Q: The target is a bacterial transposase IS200-like domain-containing protein, with this sequence: MSKYRKLTHVYYKCDYHIVLTPKYRFRILERMVKSLVEHDLQVISTWKDVLVLEMNVQKDHIHLVCSIPPKVSISEYMGILKGKIAIKLFKTYPSLKQKPYWGNHFWSRGYFVSTVGLDEDMIKRYVKYQEHHE

The starting design is an 80-residue minibinder: DKVIEEVAREMKDVMKEAERLAKKLKGDPEAKKAVEKASAILQKRFARAVEEGDPERARVVVRQARRHFRQFARFAEAYQ

Computed backbone of the complex, before any changes:
């Protein structure tokens, strides 16, 4: 009994690597744009119950490490995050809209996501346990 | 037991850092509220780990809390 509950609770721990890129990989994430994006990444993520653990903003991409609980749809979170930041950027810096290739899209379509921090030994034990149970 | 007490001290220290961060963010209510919400989330996770007698999970929560608030602090001042 207690063994199964501990495996279930350890199973919950998931961190994710996420990569975002401006449209066409423009080198736009500098100075005031970078500061606004960093601020809103932290604030919006927290409101969606996502905790940013690492944030590395380069001129043409962003690498995040996030704690994302299982109940949170990653695709919904990413859509809200990207959409709200783009809206705020265009309102704050209207000159960004003057570039023909921006249109109304600050970000490239999609994002990269990969799991981090899963305990492989715990996963192996969990799967092995499932083999021996009906 | 001794491990849980040590981890609890670390968690207290991180929560004090978060309180100081929230006080520095009086001029940015959205950020202040986000710090306060993150604190509540992390304290709840920590309390659950302690209740379950799981020091490894409790250490993970402390590490997550420390990383989160340090990242938050780095960028909060740039918005000023």
């Amino acid at each position: 009994m207690s063994k199964y509950r501990k495996l279930t609770h350890v199973y919950y721990k998931c961190d994710y690597h996420i990569v975002l890129t401006p449209k066409y990989r423009f080198r736009i994430l500098e100075r005031m744009v970078k500061s606004l994006v960093e601020h809103d990444l932290q604030v919006i993520s927290t409101w969606k119950d996502v905790l940013v653990l690492e944030m590395n903003v380069q001129k043409d991409h962003i690498h995040l490490v996030c704690s994302i609980p299982p109940k949170v749809s990653i695709s919904e979170y990413m859509g809200i995050l990207k959409g709200k930041i783009a809206i705020k950027l265009f309102k704050t810096y209207p000159s960004l809209k003057q570039k023909p290739y921006w249109g109304n899209h600050f970000w490239s379509r999609g994002y990269f996501v990969s799991t981090v921090g899963l305990d492989e030994d715990m996963i192996k034990r969990y799967v092995k346990y499932q083999e021996h149970h009906e | 037991d001794k491990v849980i007490e040590e981890v609890a001290r670390e968690m207290k220290d991180v929560m004090k850092e978060a309180e100081r961060l929230a006080k520095k963010l009086k001029g940015d209510p959205e950020a202040k509220k986000a710090v306060e919400k993150a604190s509540a989330i992390l304290q709840k996770r920590f309390a659950r780990a302690v209740e379950e007698g799981d020091p490894e999970r409790a250490r993970v929560v402390v590490r997550q809390a420390r990383r989160h608030f340090r990242q938050f602090a780095r960028f909060a001042e740039a918005y000023q």

A: All structures and effects here come from structure prediction, with no binding measurements behind them.

Q: What happens on changing the binder's glutamine 64 to lysine and glutamine 71 to glutamate?

A: The pair is predicted to weaken binding greatly. In the binder's third helix, Gln64 hydrogen-bonds to the target's Asp15 and rests against Leu53, while Gln71 lies against the target's Glu54 and Met55. The variant cannot be placed reliably, so its contacts are unknown. A negative charge beside Glu54 may be unfavorable, but either change could be responsible.

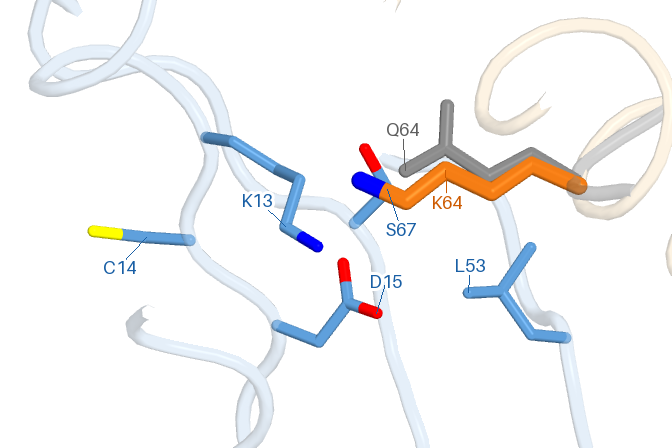
Glutamine 64 to lysine, overlaid on the earlier pose near target Asp15 and Leu53, with the old side chain gray, the new one orange and target residues blue. Throughout, dashed lines are the polar contacts of just the one model drawn; the text follows the consensus of the predictions, so the two can differ.

Q: What about alanine 31 to phenylalanine with alanine 34 to serine?

A: These are expected to reduce affinity sharply. Both sit in the binder's second helix, where Ala31 grazes the target's His39 and Val43, and Ala34 nestles against Val43 and Thr46. No dependable pose emerges. The ring may be too bulky, or serine too polar for this patch.

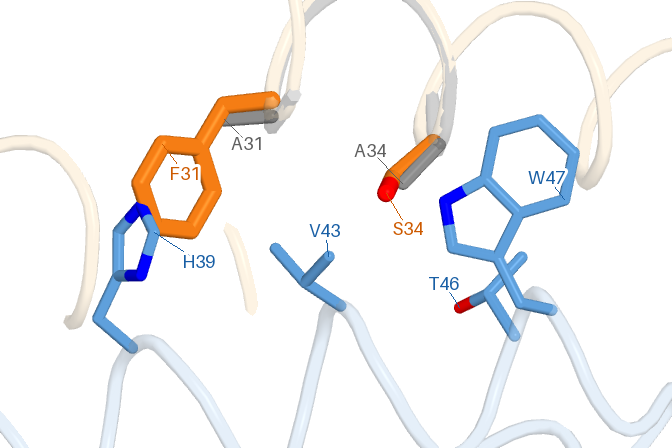
Alanine 31 to phenylalanine and alanine 34 to serine, overlaid on the earlier pose near target His39, Val43 and Thr46.

Q: And alanine 34 to lysine with arginine 67 to serine?

A: Binding is predicted to weaken greatly, and the binder's placement becomes uncertain. Lysine puts a long, charged chain where Ala34 fits against the target's Val43 and Thr46. Serine cannot reproduce Arg67's salt bridge to the target's Glu54 and offers little to pack against Leu53. Either could be costly.

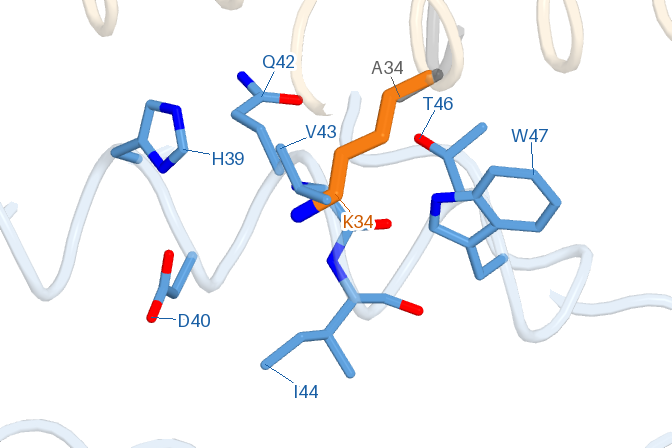
Alanine 34 to lysine, overlaid on the earlier pose near target Val43, Thr46 and Trp47.

Q: How does lysine 37 to aspartate fare with arginine 67 to glutamate?

A: A large reduction in affinity is expected. The binder's Lys37 lies along the target's Thr46 and Trp47, hydrogen-bonds to the Trp47 backbone and pairs with Asp49, while Arg67 pairs with Glu54. Both changes turn attraction into likely repulsion, though no trustworthy pose confirms this. The starting design remains the best design so far.

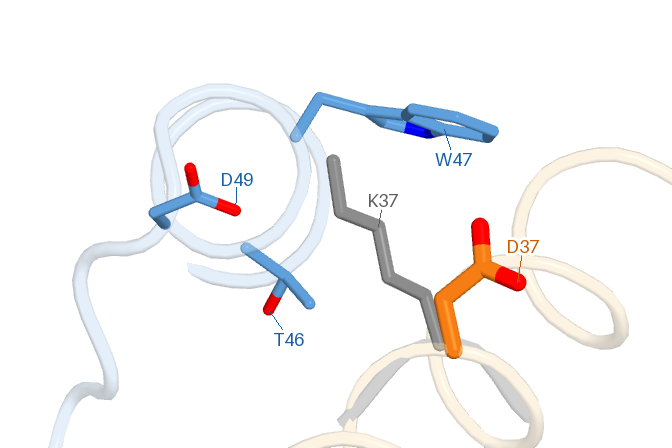
Lysine 37 to aspartate, overlaid on the earlier pose near target Thr46, Trp47 and Asp49.

Q: What follows from glutamate 52 to serine and tyrosine 79 to aspartate?

A: Predicted affinity is about the same, so neither is kept. Position 52 stays out of the interface. Aspartate gives up Tyr79's packing against the target's His39, but the binder's Phe75 now meets His39, and its Arg74 hydrogen-bonds to the target's Met55 backbone, perhaps compensating.

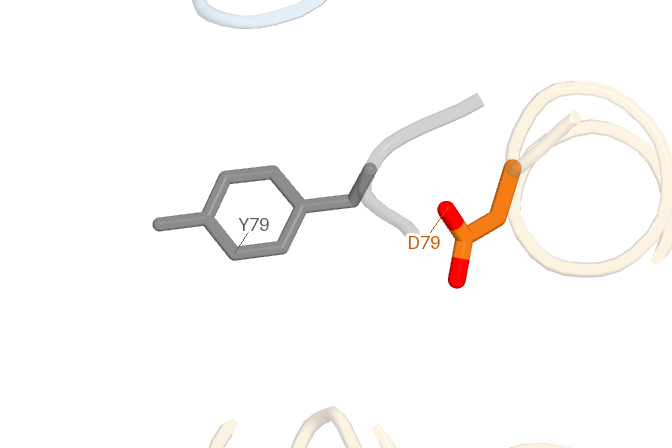
Tyrosine 79 to aspartate, with the old binder overlaid on the new pose and no target residue close enough to draw.

Q: What does aspartate 28 to glutamate do?

A: It is predicted to weaken binding drastically. Asp28, in the loop before the binder's second helix, hydrogen-bonds to the target's His39 and packs against it. Glutamate keeps the charge and adds just one methylene, yet the complex is no longer modelled with confidence. This suggests that exact reach matters, whether for meeting His39 or for shaping the loop.

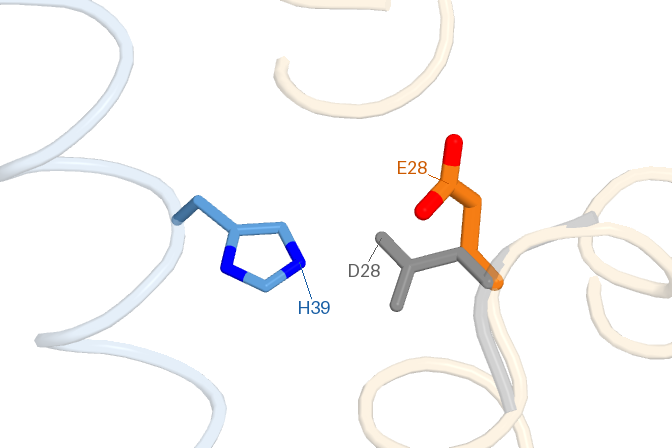
Aspartate 28 to glutamate, overlaid on the earlier pose beside target His39.

Q: And glutamine 64 to tyrosine?

A: This is expected to reduce affinity, and it is dropped. Gln64 reaches the target's Asp15 and Leu53, whereas the tyrosine variant has no reliable pose. Its long, rigid side chain may fit poorly between those strand residues.

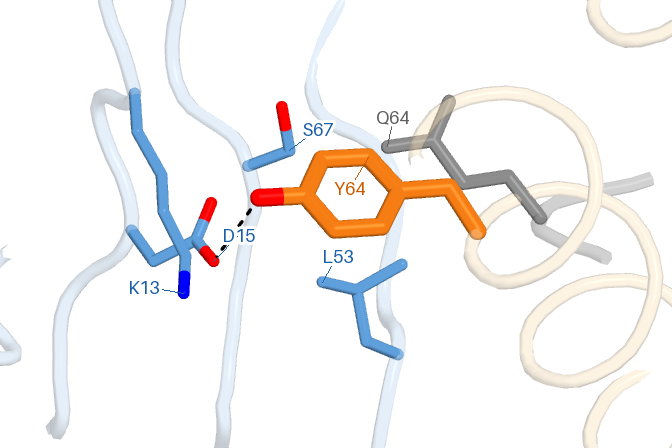
Glutamine 64 to tyrosine, near target Lys13, Asp15, Leu53 and Ser67.

Q: What about arginine 66 to tyrosine with phenylalanine 75 to leucine?

A: Together they are predicted to strengthen binding, and both enter the best design so far. Position 66 has no lasting target contact either way. Leu75 keeps Phe75's packing against the target's Glu38 and Met55 and adds Gln42, while the binder's Glu30 comes to rest on the target's Val43. Branched leucine may fit better than a flat ring, although a contribution from Tyr66 cannot be excluded.

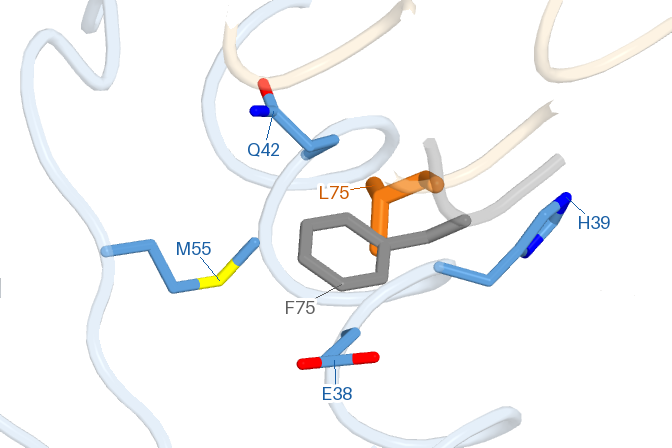
Phenylalanine 75 to leucine, near target Glu38, His39, Gln42 and Met55.

Q: On that background, what do alanine 31 to leucine and arginine 74 to lysine do?

A: They are expected to enhance affinity, and both are carried forward. Where Ala31 only brushed the target's His39 and Val43, Leu31 packs against them. The binder's Glu30 also reaches His39, while Ala34 loses touch with Val43. Position 74 makes no persistent contact before or after. Leucine plausibly fills a gap, more adaptably than the phenylalanine tried earlier, but neither was tested alone.

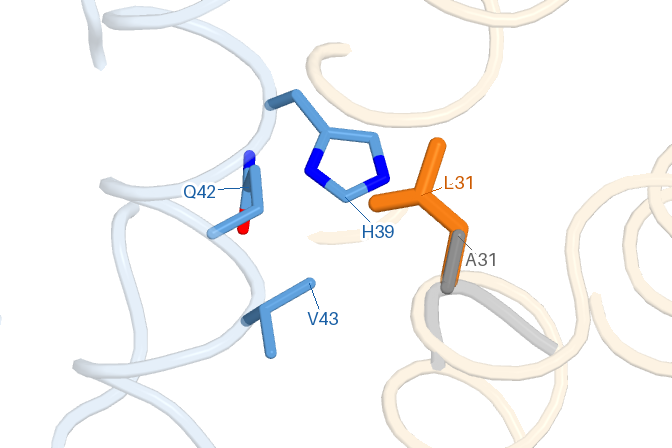
Alanine 31 to leucine, near target His39, Gln42 and Val43.

Q: How about glutamate 30 to aspartate with tyrosine 79 to leucine?

A: Predicted binding hardly changes, and neither is adopted. The binder's Glu30 touches the target's His39 and Val43 and pairs with Lys88, but also sits near the like-charged Asp40. The shorter aspartate keeps only Val43, so lost attraction and relieved repulsion may cancel. Leu79 lacks the hydrogen bond Tyr79 makes here to the target's Ser35 backbone, and the binder's Ile41 loses contact with the target's Asp49.

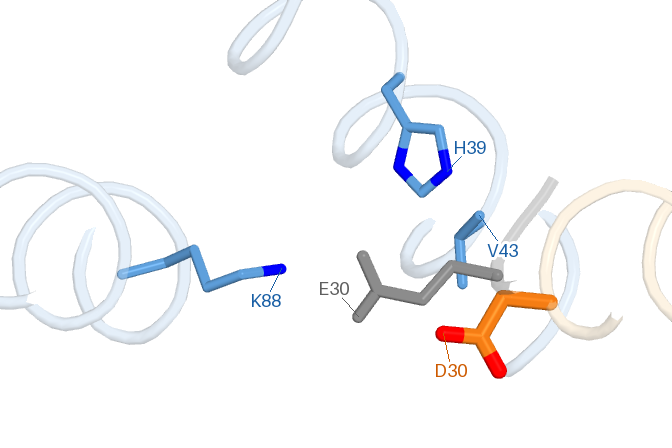
Glutamate 30 to aspartate, near target His39, Val43 and Lys88.

Q: What does glutamate 17 to arginine do?

A: Affinity is expected to stay much the same, so Glu17 remains. Neither side chain engages the target from this spot in the binder's first helix. The binder's Lys37 stops packing against the target's Trp47, at no evident cost.

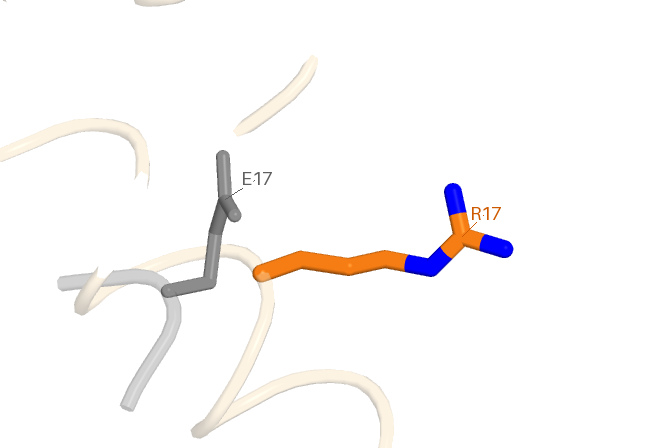
Glutamate 17 to arginine, with no target residue close enough to draw.

Q: And glutamine 71 to asparagine?

A: This is predicted to weaken binding greatly. In the best design so far, Gln71 packs along the target's Leu53 and Glu54 and hydrogen-bonds to Glu54 and the backbone of Leu53 and Met55. Asn71 bonds to the backbone of Val52 and Leu53, losing the packing and the links to Glu54 and Met55. The shorter amide apparently cannot span this strand, so glutamine stays.

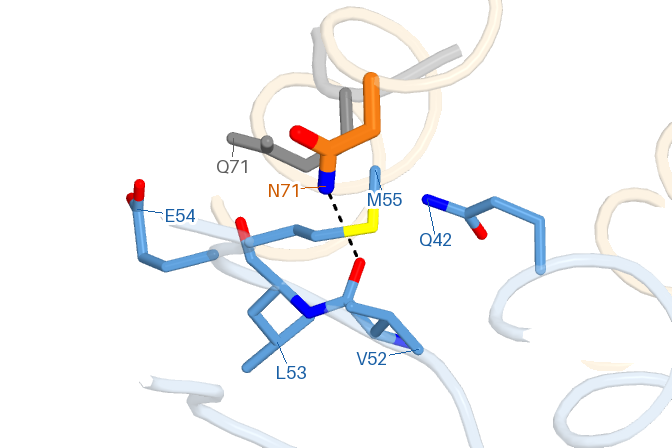
Glutamine 71 to asparagine, near target Val52, Leu53, Glu54 and Met55.

Q: What happens with histidine 68 to valine?

A: It is expected to enhance affinity, and it joins the best design so far. His68 packs against the target's Leu51 and hydrogen-bonds to the Val52 backbone, while Val68 keeps only the packing. The binder also loses contacts from Leu31 to the target's Val43, Lys37 to Trp47 and Gln71 to the Leu53 backbone. The contacts therefore do not explain the gain, though a compact nonpolar group may suit Leu51 better than a polar ring.

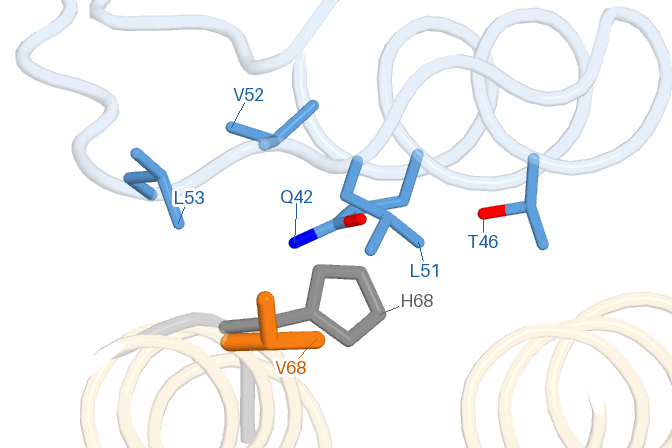
Histidine 68 to valine, near target Leu51, Val52 and Leu53.

Q: What about arginine 63 to tyrosine with glutamine 64 to histidine?

A: Predicted affinity is essentially unchanged, and the pair is not kept. Unlike Arg63, Tyr63 reaches the target, packing against Leu118, Ile123 and Tyr126, and the binder's Arg67 also meets Tyr126. Gln64 now touches only the target's Leu53, and His64 adds a hydrogen bond to Asp15. Possibly offsetting this, the binder's Glu56 approaches the target's like-charged Glu120, and Arg70 loses its salt bridge to Glu54.

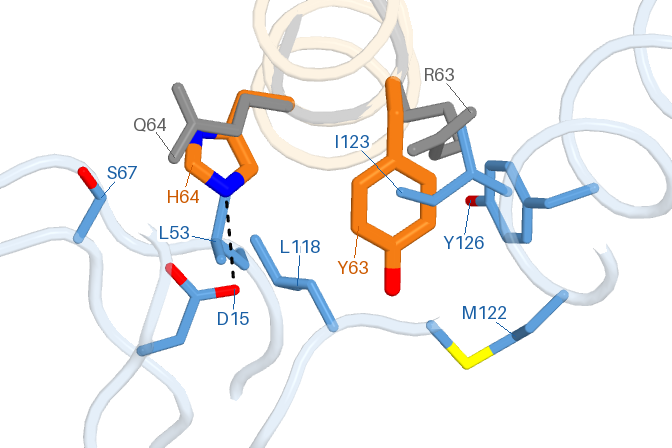
Arginine 63 to tyrosine and glutamine 64 to histidine, with the old binder overlaid on the new pose, near target Asp15, Leu53, Leu118, Ile123 and Tyr126.

Q: And arginine 59 to leucine?

A: No real shift in affinity is predicted, so Arg59 stays. It lies early in the binder's third helix, and neither side chain holds a contact with the target.

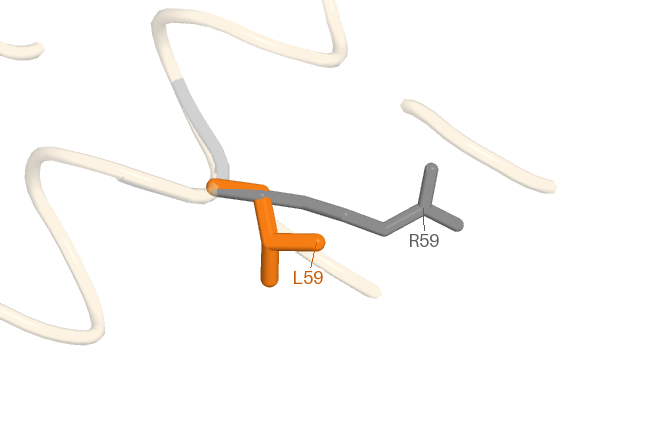
Arginine 59 to leucine, with the old binder overlaid on the new pose and no target residue close enough to draw.

Q: What does glutamine 64 to histidine do alone?

A: Binding is expected to stay about level, and Gln64 is retained. Histidine keeps the packing against the target's Leu53 and restores the hydrogen bond to Asp15, which apparently adds little. It may be tolerated because it is closer to glutamine's size than tyrosine is, although tyrosine was tried in a different background.

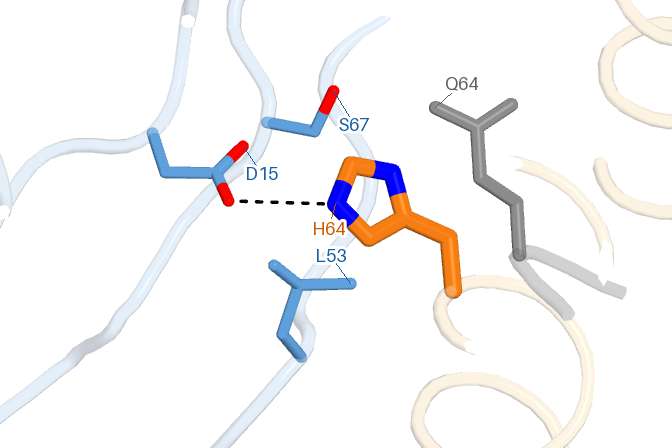
Glutamine 64 to histidine, near target Asp15, Leu53 and Ser67.

Q: How does arginine 70 to asparagine fare?

A: Predicted affinity barely moves, and the change is left out. Arg70 forms a salt bridge with the target's Glu54, while Asn70 has no stable contact. The bridge may be dispensable because the binder's Arg67 also pairs with Glu54.

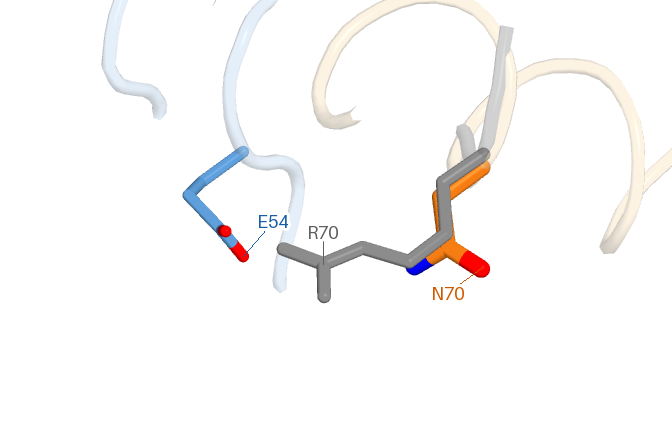
Arginine 70 to asparagine, near target Glu54.

Q: And glutamate 17 to glutamine with valine 61 to threonine?

A: These are expected to leave affinity about where it was, and neither is kept. Neither position engages the target before or after, which probably explains why removing a charge and adding a hydroxyl matter so little.

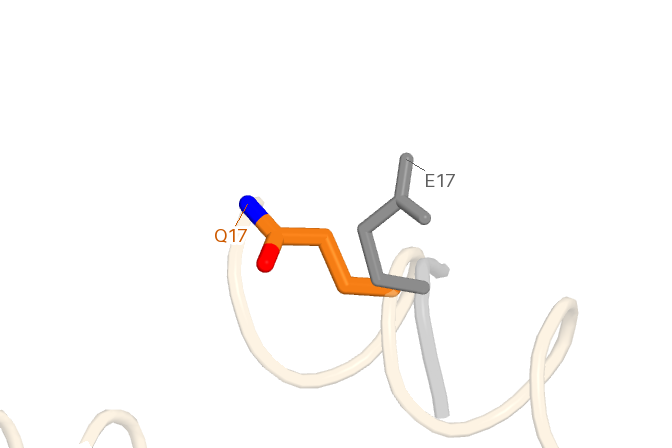
Glutamate 17 to glutamine, with no target residue close enough to draw.

Q: Which design is best overall?

A: The one combining alanine 31 to leucine, arginine 66 to tyrosine, histidine 68 to valine, arginine 74 to lysine and phenylalanine 75 to leucine. It is predicted to bind far more strongly than the starting design, with a confidently modelled interface.

Its sequence is: DKVIEEVAREMKDVMKEAERLAKKLKGDPELKKAVEKASAILQKRFARAVEEGDPERARVVVRQAYRVFRQFAKLAEAYQ

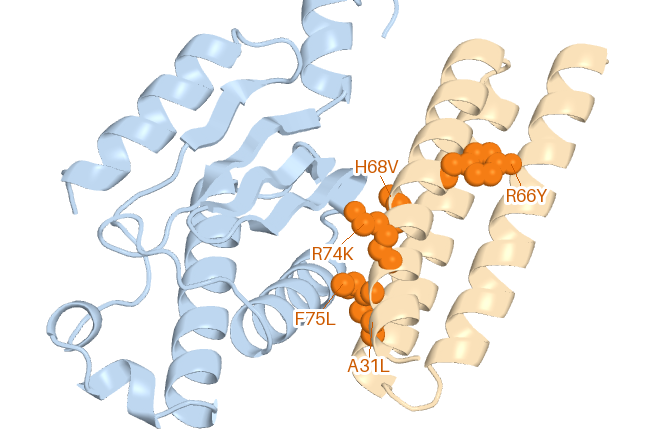
The final complex, with the target pale blue, the binder pale orange and the side chains that differ from the start as orange spheres.

Q: What does this target want from a binder?

A: The predictions favor aliphatic packing from the binder's second and third helices: valine at 68, alongside Ile41 and Leu42, against the target's Leu51; leucine at 31 against His39; and leucine at 75 against Glu38, Gln42 and Met55. Both leucines arrived with other changes, so their individual benefit is inferred.

They also favor polar side chains of the right length, especially the binder's Asp28 at the target's His39 and its Gln71 along Leu53 to Met55. Paired changes suggest keeping position 34 small and nonpolar, and positions 37 and 67 positive opposite the target's Asp49 and Glu54. Position 64 accepts glutamine or histidine, while 17, 59, 70 and 79 appear tolerant.

The predictions argue against lengthening Asp28, shortening Gln71, putting tyrosine at 64 and, less certainly, placing acidic residues opposite the target's Asp49 and Glu54.